# Fitting a nanobody to a phage head-tail adapter

The surface this nanobody covers on the Cupriavidus phage head-tail adapter protein combines a largely hydrophobic helical face with neighboring loops and strands. All structures and changes in binding here come from computation, not measurement.

Target sequence: MGFDPAVFWSAFRSAGMLTTASWSGGPDFDVGFEEPETLMVEGALHVAERTIEYQTQDAPTLRRDDVVTIDGKRYRLSQTPQKQGDGFFSRAVLETAP

Starting nanobody: QVQLVESGGGLVQAGGSLRLSCAASGRIYSRKIMGWFRQAPGKERDIVAAIFLSNDTTYYADSVKGRFTISRDNAKNTVYLQMNSLKPEDTAVYYCNAGNSVFFLYQTDESWGQGTQVTVSS

The two are predicted to dock like this:
């Protein structure tokens, strides 16, 4: 495969699709943040999970029960993050934190 | 739901040009990325080009930079791939897809349409 996933991630940044997550386990890092209130399928309650997608290297120790802050709101990882493809990207499912 | 139909493939001599079309219907306004992938026999499906619908930011695989151009026509909900200076190595089935996230790169086999065949002869 002749593409560099970091270049694609940079295109995401240039397109304004990334935001900043902060947490106590390391530096702030860029995420693609998806809310369950975004309608993905016409006419149906979209049951899509609240998720972040990020470069695995930006938060390699992020794990279940860690708390991230995005846009001033706190979220807890409800499951262990899952690596995608060859592991360059990770996806984590979030729930609101009390 | 977004439904996508690819067209415009064919047989062409090396050095020639083709223009692929991806017609979208349904809730295209909720999608943030559209783009083209290709799969040669026995190989994995690879991204070729993408366009980000918020501001027309584009992405191209290194193997096609300078030869291929992705564009869109908002009035017709259509994305195009202009392929110039075609090489035999460009021979593949070309698919379009749409998405909202980096997982645009990792969509499941069930999400793909039939594609359009491009064959470039020497």
């Amino acid at each position: 495969m002749g593409f560099d996933p970091a270049v694609f991630w940079s295109a995401f940044r240039s397109a304004g699709m990334l935001t900043t997550a902060s947490w106590s386990g390391g530096p702030d890092f860029d995420v693609g943040f998806e809310e369950p209130e975004t309608l993905m399928v016409e006419g149906a309650l979209h049951v899509a999970e609240r998720t972040i997608e990020y470069q695995t290297q930006d938060a390699p120790t992020l794990r279940r029960d860690d708390v991230v802050t995005i846009d001033g709101k706190r979220y807890r990882l409800s499951q262990t993050p899952q690596k995608q493809g060859d592991g360059f990207f990770s996806r984590a499912v979030l729930e609101t934190a009390p | 739901q977004v439904q996508l139909v690819e067209s415009g493939g064919g047989l062409v001599q090396a050095g020639g040009s083709l223009r692929l079309s991806c017609a979208a219907s349904g809730r295209i306004y909720s999608r943030k990325i559209m783009g083209w992938f290709r799969q040669a026999p026995g190989k994995e499906r690879d991204i070729v080009a993408a366009i980000f619908l918020s501001n027309d930011t584009t992405y191209y695989a290194d193997s096609v930079k300078g030869r291929f151009t992705i564009s869109r026509d908002n009035a017709k909900n259509t994305v195009y791939l202009q392929m110039n200076s075609l090489k035999p190595e460009d021979t593949a089935v070309y698919y379009c897809n749409a998405g909202n996230s980096v997982f645009f790169l990792y969509q499941t086999d069930e999400s793909w349409g039939q594609g359009t065949q491009v064959t470039v002869s020497s």

Numbering runs sequentially along each chain, without an antibody scheme. The target's helical face includes F8, W9, F12 and A15, with F3 and M17 in loops and E53, F89 and R91 in strands. Edited residues always belong to the binder, and their contact partners to the target. Each round edits the incumbent, the best design so far.

## Round 1

Problem. The edits are N to H at position 55 (CDR2), N to G at 100 and F to E at 103 (both CDR3). N55 hydrogen-bonds to S14's backbone and touches A15, N100 grazes M17 and E34, and F103 rests against E53, Q84 and R91. Would dropping this variant mean missing a better predicted binder?

Solution. No, predicted binding declines. H55 only brushes A15, G100 and E103 lack lasting contacts, and the binder's S54 loses its bond to A15. Lost hydrogen bonds and repulsion between E103 and the target's E53 may both contribute.

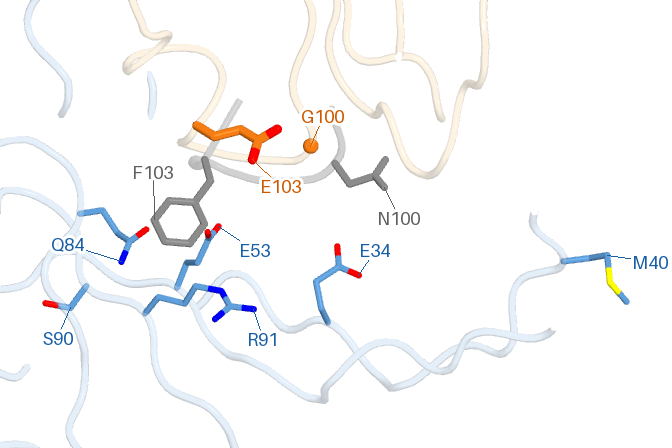
F to E at 103 and N to G at 100 near target E34, E53, Q84 and R91, with old side chains gray, new ones orange and target residues blue. Throughout, dashed lines are the polar contacts of just the one model drawn; some don't hold up in repeat predictions, and the text doesn't count them.

## Round 2

Problem. I becomes E at position 33 (CDR1), T becomes S at 57 (CDR2), and L becomes I at 105 (CDR3). The old residues touch F12, A15, and the F3/F8 pair, respectively. Does this help or harm predicted binding?

Solution. Neither, really. E33 and S57 make only glancing contacts, while I105 keeps F3 and F8 and adds P5. Small gains and losses may cancel.

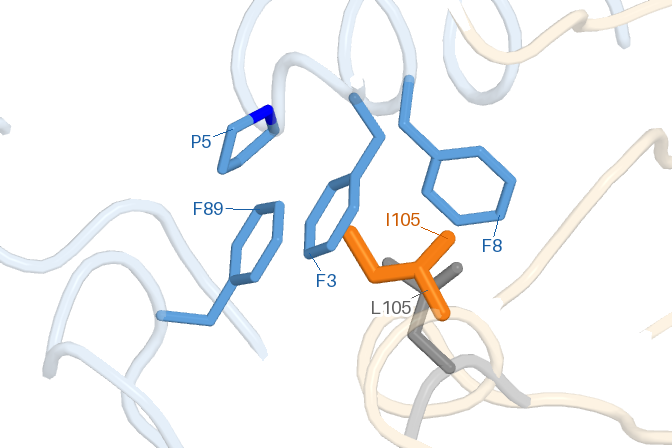
L to I at 105 beside target F3, P5 and F8.

## Round 3

Problem. Take I to P at position 33, N to V at 100 and S to Q at 101 (CDR3). I33 contacts F12, N100 skims M17 and E34, and S101 hydrogen-bonds to E53. Is this predicted to improve on the incumbent?

Solution. No, it is a large step backward, with no reliable placement on the target. Proline may distort CDR1, or the larger side chains crowd CDR3.

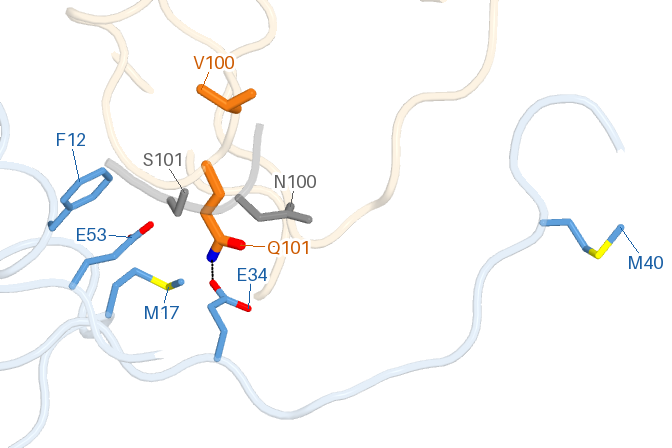
S to Q at 101 and N to V at 100 near target M17, E34 and E53.

## Round 4

Problem. The edits are T to V at position 57 and, in CDR3, V to I at 102 and F to Q at 103. T57 touches A15. V102 nestles among W9, F12, E53 and F89, its backbone bonding to E53. F103 lies against E53, Q84 and R91. Does stronger predicted binding result?

Solution. Yes, and all three edits carry forward. V57 meets A11 and S14, I102 keeps valine's contacts and reaches F8, and Q103 hydrogen-bonds to E53 and Q84. Fuller packing in the aromatic pocket and an amide at its polar rim plausibly help, though their shares are unknown.

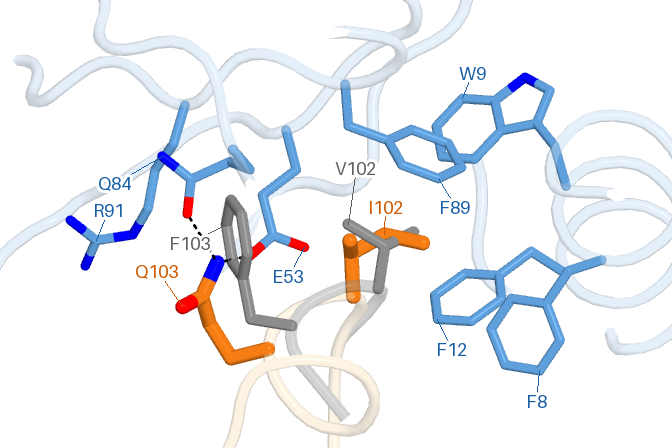
V to I at 102 and F to Q at 103 among target F8, W9, F12, E53, Q84 and F89.

## Round 5

Problem. F becomes Y at position 52 (CDR2), I becomes L at 102, and Y becomes R at 106 (CDR3). F52 contacts F8, A11, F12, A15 and M17, I102 fills the aromatic pocket, and Y106 leans on Q84 and G85. Is predicted binding better, or not?

Solution. It is much worse, and the docking is uncertain. Several packing surfaces change at once, so no edit can be singled out.

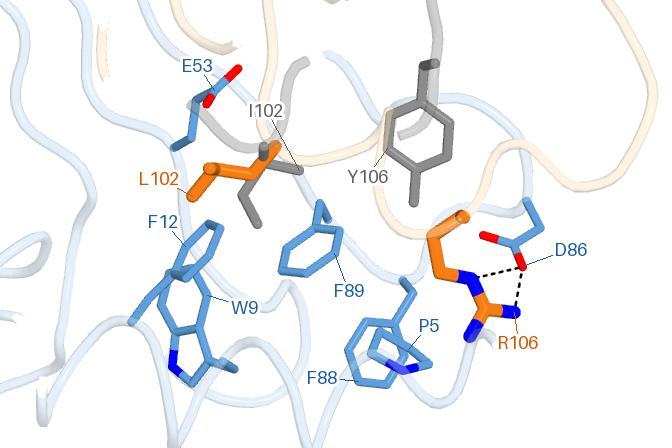
I to L at 102 and Y to R at 106 near target W9, F12, D86 and F89.

## Round 6

Problem. Suppose F to Y at position 52 comes alone, adding a hydroxyl to the ring that spans F8, A11, F12, A15 and M17. Is that a predicted upgrade?

Solution. No, a steep downgrade. Y52 retains only M17, and the binder's S54 loses its bond to A15. This snug, nonpolar spot probably cannot accommodate a hydroxyl. The edit could by itself explain round 5.

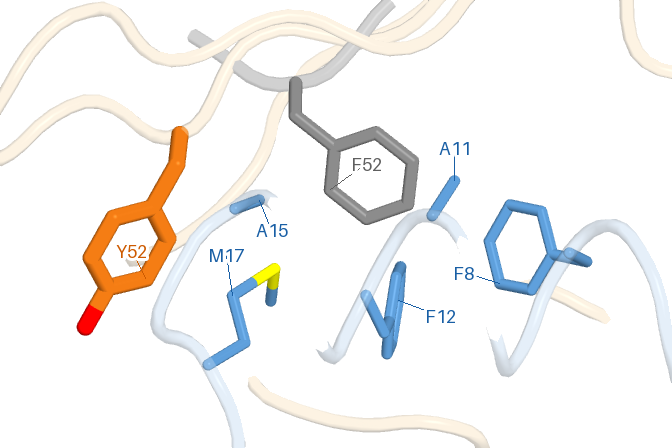
F to Y at 52 against target F8, A11, F12, A15 and M17.

## Round 7

Problem. N to I at position 55 replaces an amide that hydrogen-bonds to S14's backbone. Would skipping it forfeit a better predicted binder?

Solution. No, modelled binding falls. I55 touches A15, but its side chain cannot hydrogen-bond, and the binder's S54 also releases A15. As with histidine in round 1, the target's exposed backbone seems better served by asparagine.

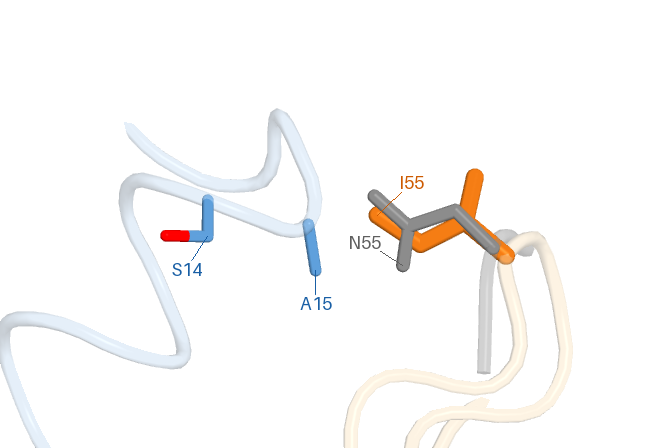
N to I at 55 beside target S14 and A15.

## Round 8

Problem. The edits are F to L at position 52, N to S at 100 and I to L at 102. F52 covers the helical face, N100 brushes M17, and I102 occupies the pocket by W9 and F89. Are they expected to help or harm?

Solution. They harm predicted binding greatly, leaving no trustworthy binding arrangement. Leucine is hydrophobic, but may match neither the flat ring at 52 nor isoleucine's branching at 102.

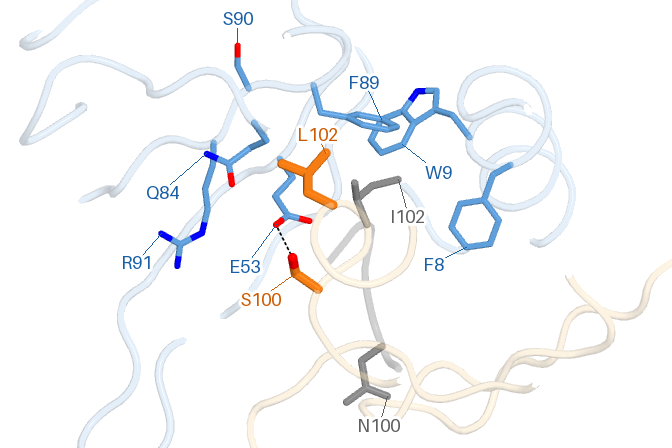
I to L at 102 and N to S at 100 near target F8, W9, E53 and F89.

## Round 9

Problem. I becomes V at position 33, F becomes P at 104 (CDR3), and L becomes F at 105. I33 touches F12 and M17, F104 touches F8, and L105 touches F3 and F8. Does the prediction show an improvement?

Solution. No, a major setback, without a dependable model of the complex. Proline could bend CDR3 unfavorably, or F105 could crowd the target's rings.

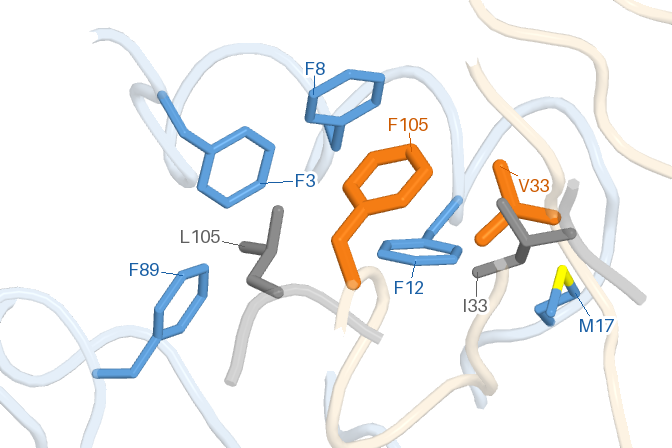
L to F at 105 and I to V at 33 near target F3, F8, F12 and M17.

## Round 10

Problem. Q to W at position 103 replaces the hydrogen-bond partner of E53 and Q84. Does computed binding strengthen?

Solution. No, it weakens. W103 bonds to Q84 and lies against Q84 and R91, but loses E53. Added bulk apparently cannot make up for an amide that bridges the polar rim.

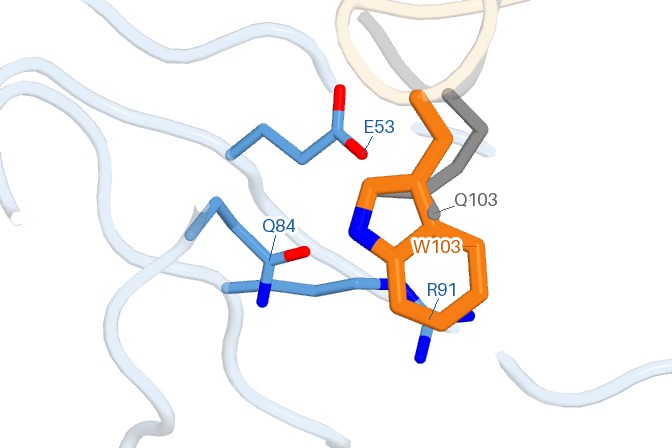
Q to W at 103 beside target E53, Q84 and R91.

## Round 11

Problem. Take F to K at position 52, Y to D at 59 (CDR2) and Y to F at 106. F52 covers the helical face, Y59 contacts F3, V7 and F8 and bonds to D4's backbone, and Y106 meets Q84 and G85. Is predicted binding any better?

Solution. No, far worse, and the binder's position is unresolved. Putting charges on hydrophobic surface is the likeliest cause, leaving the effect of F106 unknown.

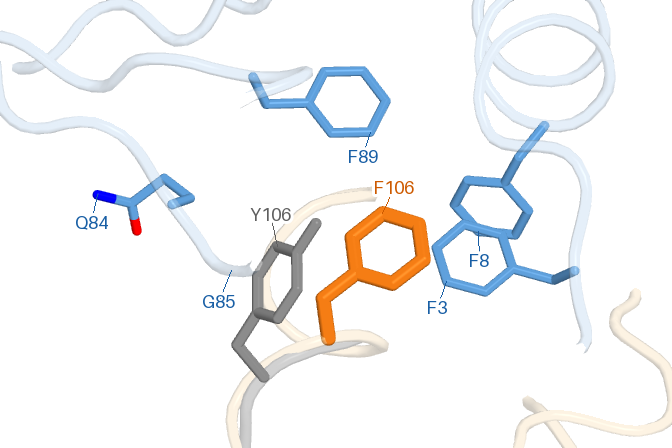
Y to F at 106, with the variant laid onto the earlier design's pose, near target Q84, G85 and F89.

## Round 12

Problem. Suppose T becomes P at position 108, a CDR3 residue with no persistent target contact. Would predicted binding get an upgrade?

Solution. Yes, and this becomes the incumbent. P108 also stays clear of the target, so contacts do not explain the gain. Proline may stiffen the loop in a useful shape.

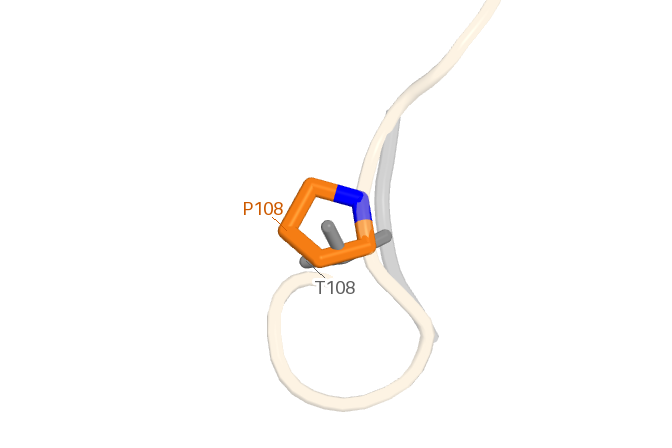
T to P at 108, with no target residue close enough to draw.

## Round 13

Problem. S to K at position 54 (CDR2) replaces a hydrogen-bond donor to A15's backbone. Would discarding it mean overlooking a better predicted binder?

Solution. No, expected binding is about the same, and the incumbent stays. K54 merely grazes A15, while the binder's N55 gains contact there. Serine's bond therefore looks dispensable.

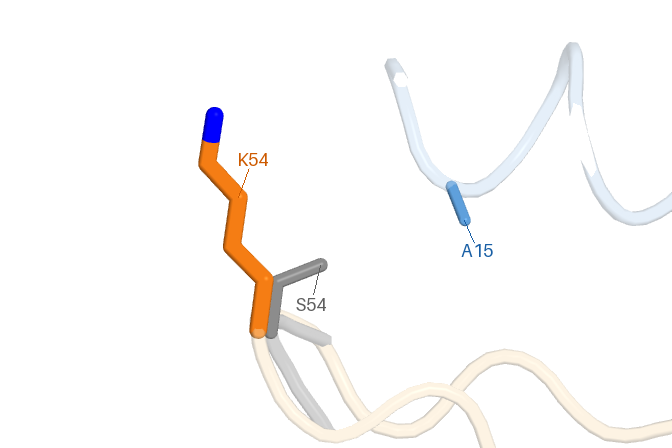
S to K at 54 beside target A15.

## Round 14

Problem. The edits are S to T at position 54, F to Y at 104 and Y to R at 106. S54 bonds to A15, F104 touches F8, and Y106 rests on Q84 and G85. Do they help or harm in the model?

Solution. They harm predicted binding badly. T54 only skims A15, Y104 loses F8, and R106 just brushes D86. Since lysine is tolerated at 54, the lost CDR3 packing is the stronger suspect.

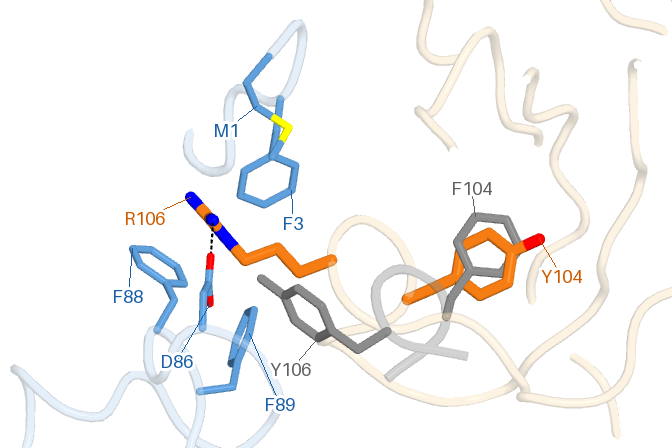
Y to R at 106 and F to Y at 104, with the old binder laid onto the new pose, near target F3, D86 and F89.

## Round 15

Problem. S becomes K at position 54, S becomes N at 101, and F becomes L at 104. The serines hydrogen-bond to A15 and E53, respectively, and F104 contacts F8. Is this a predicted improvement?

Solution. Yes, and all three edits are kept. K54 leaves the target, N101 lies against E53, and L104 grazes F8. The binder's N55 shifts its backbone partner from S14 to A15, and its F52 loses F8. These contacts offer no clear explanation. K54 alone makes little difference, so the gain probably involves the CDR3 edits.

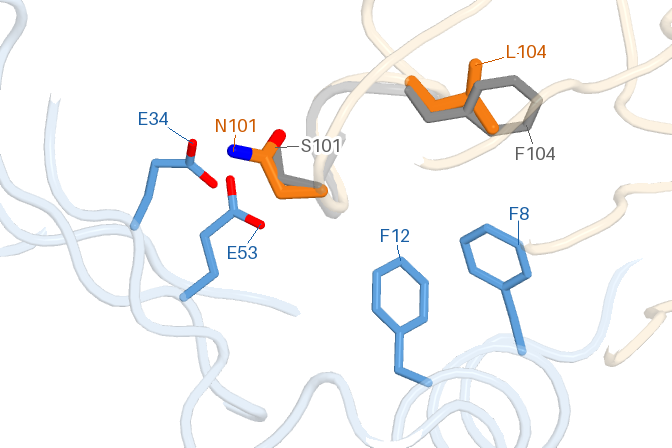
S to N at 101 and F to L at 104 near target F8, F12 and E53.

## Round 16

Problem. V to W at position 57 enlarges a residue lying against A11, S14 and A15. Is stronger binding predicted?

Solution. No, weaker. W57 touches the same residues. The binder's K32 gains a salt bridge with E34, but its Y59 loses the bond to D4. The large ring may nudge CDR2 out of place.

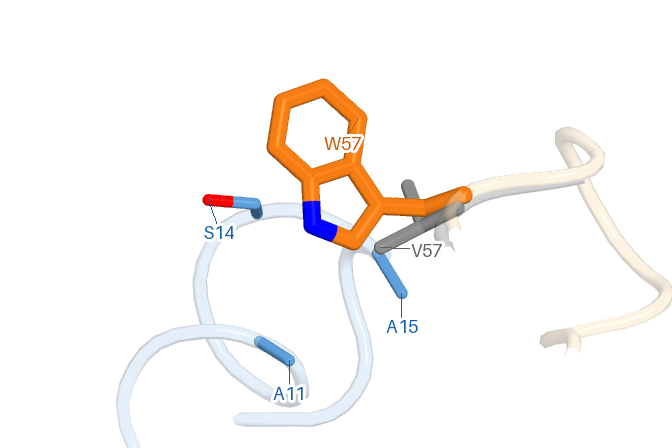
V to W at 57 against target A11, S14 and A15.

## Round 17

Problem. Take K to F at position 32 (CDR1), Y to V at 59 and L to K at 105. K32 touches M17, Y59 contacts F3, V7 and F8 and bonds to D4, and L105 meets F3 and F8. Is modelled binding better?

Solution. No, much worse. F32 and K105 make no lasting contact, V59 reaches only F3 and A11, and the binder's framework I47 loses F8. New polar contacts elsewhere, including a salt bridge from binder R31 to E34, apparently cannot offset the lost hydrophobic packing.

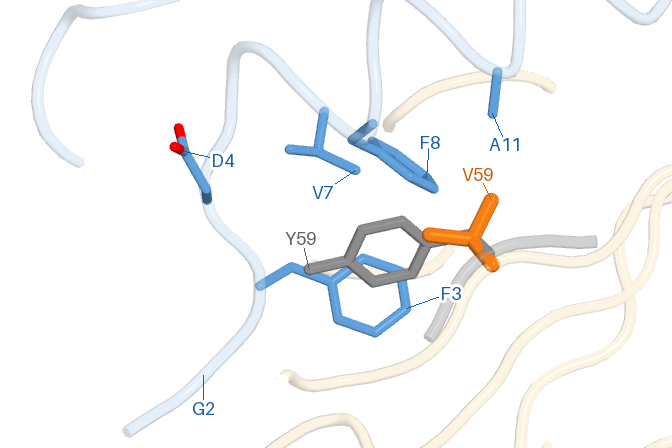
Y to V at 59 near target F3, D4, V7, F8 and A11.

## Round 18

Problem. Suppose N becomes I at position 100, I becomes L at 102, and Y becomes W at 106. N100 brushes M17 and E34, I102 fills the aromatic pocket, and Y106 touches Q84 and G85. Is that a predicted upgrade?

Solution. No, a severe downgrade, with no convincing docked structure. Leucine may fit the pocket poorly, but it is never tested alone, and the bulkier I100 or W106 could be responsible.

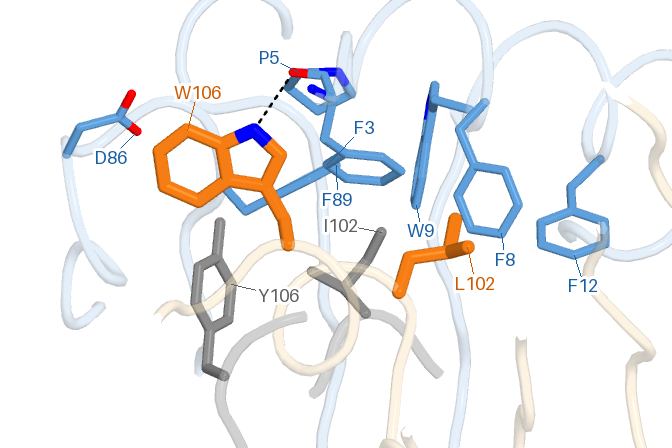
I to L at 102 and Y to W at 106 near target F8, W9, F12, D86 and F89.

## What this target wants

The best design comes from round 15 and carries K54, V57, N101, I102, Q103, L104 and P108. It is predicted to bind far better than the start, with a confidently modelled interface.

Final nanobody: QVQLVESGGGLVQAGGSLRLSCAASGRIYSRKIMGWFRQAPGKERDIVAAIFLKNDVTYYADSVKGRFTISRDNAKNTVYLQMNSLKPEDTAVYYCNAGNNIQLLYQPDESWGQGTQVTVSS

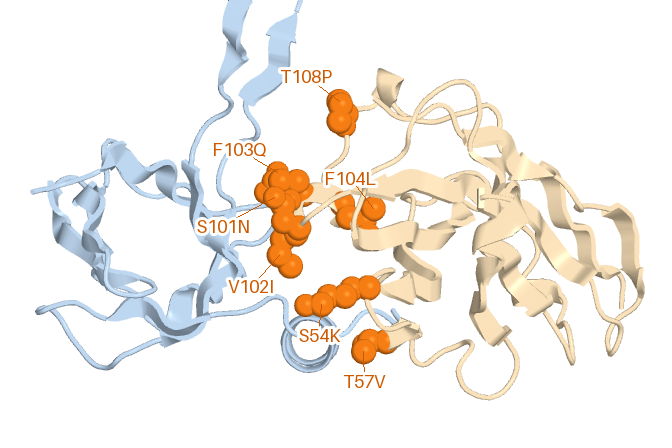
The final complex, with the target pale blue, the binder pale orange and side chains that differ from the start as orange spheres.

The predictions favor closely fitted hydrophobic side chains over the target's helical face and aromatic pocket. On the binder, that means phenylalanine at 52, isoleucine at 102, a compact residue such as valine at 57, and Y59, I47 and an aliphatic residue at 105 covering the target's F3 and F8.

At the edges, they favor amides: binder N55 for the target's backbone near A15, and binder Q103 for the target's E53 and Q84. Proline at 108 helps without touching the target, and position 54 tolerates lysine.

The predictions argue against tyrosine at 52, isoleucine at 55 and tryptophan at 57 or 103. Leucine at 102, charges at 52, 59 or 105, and replacements for N100 or Y106 also warrant caution, although they appear only in combinations.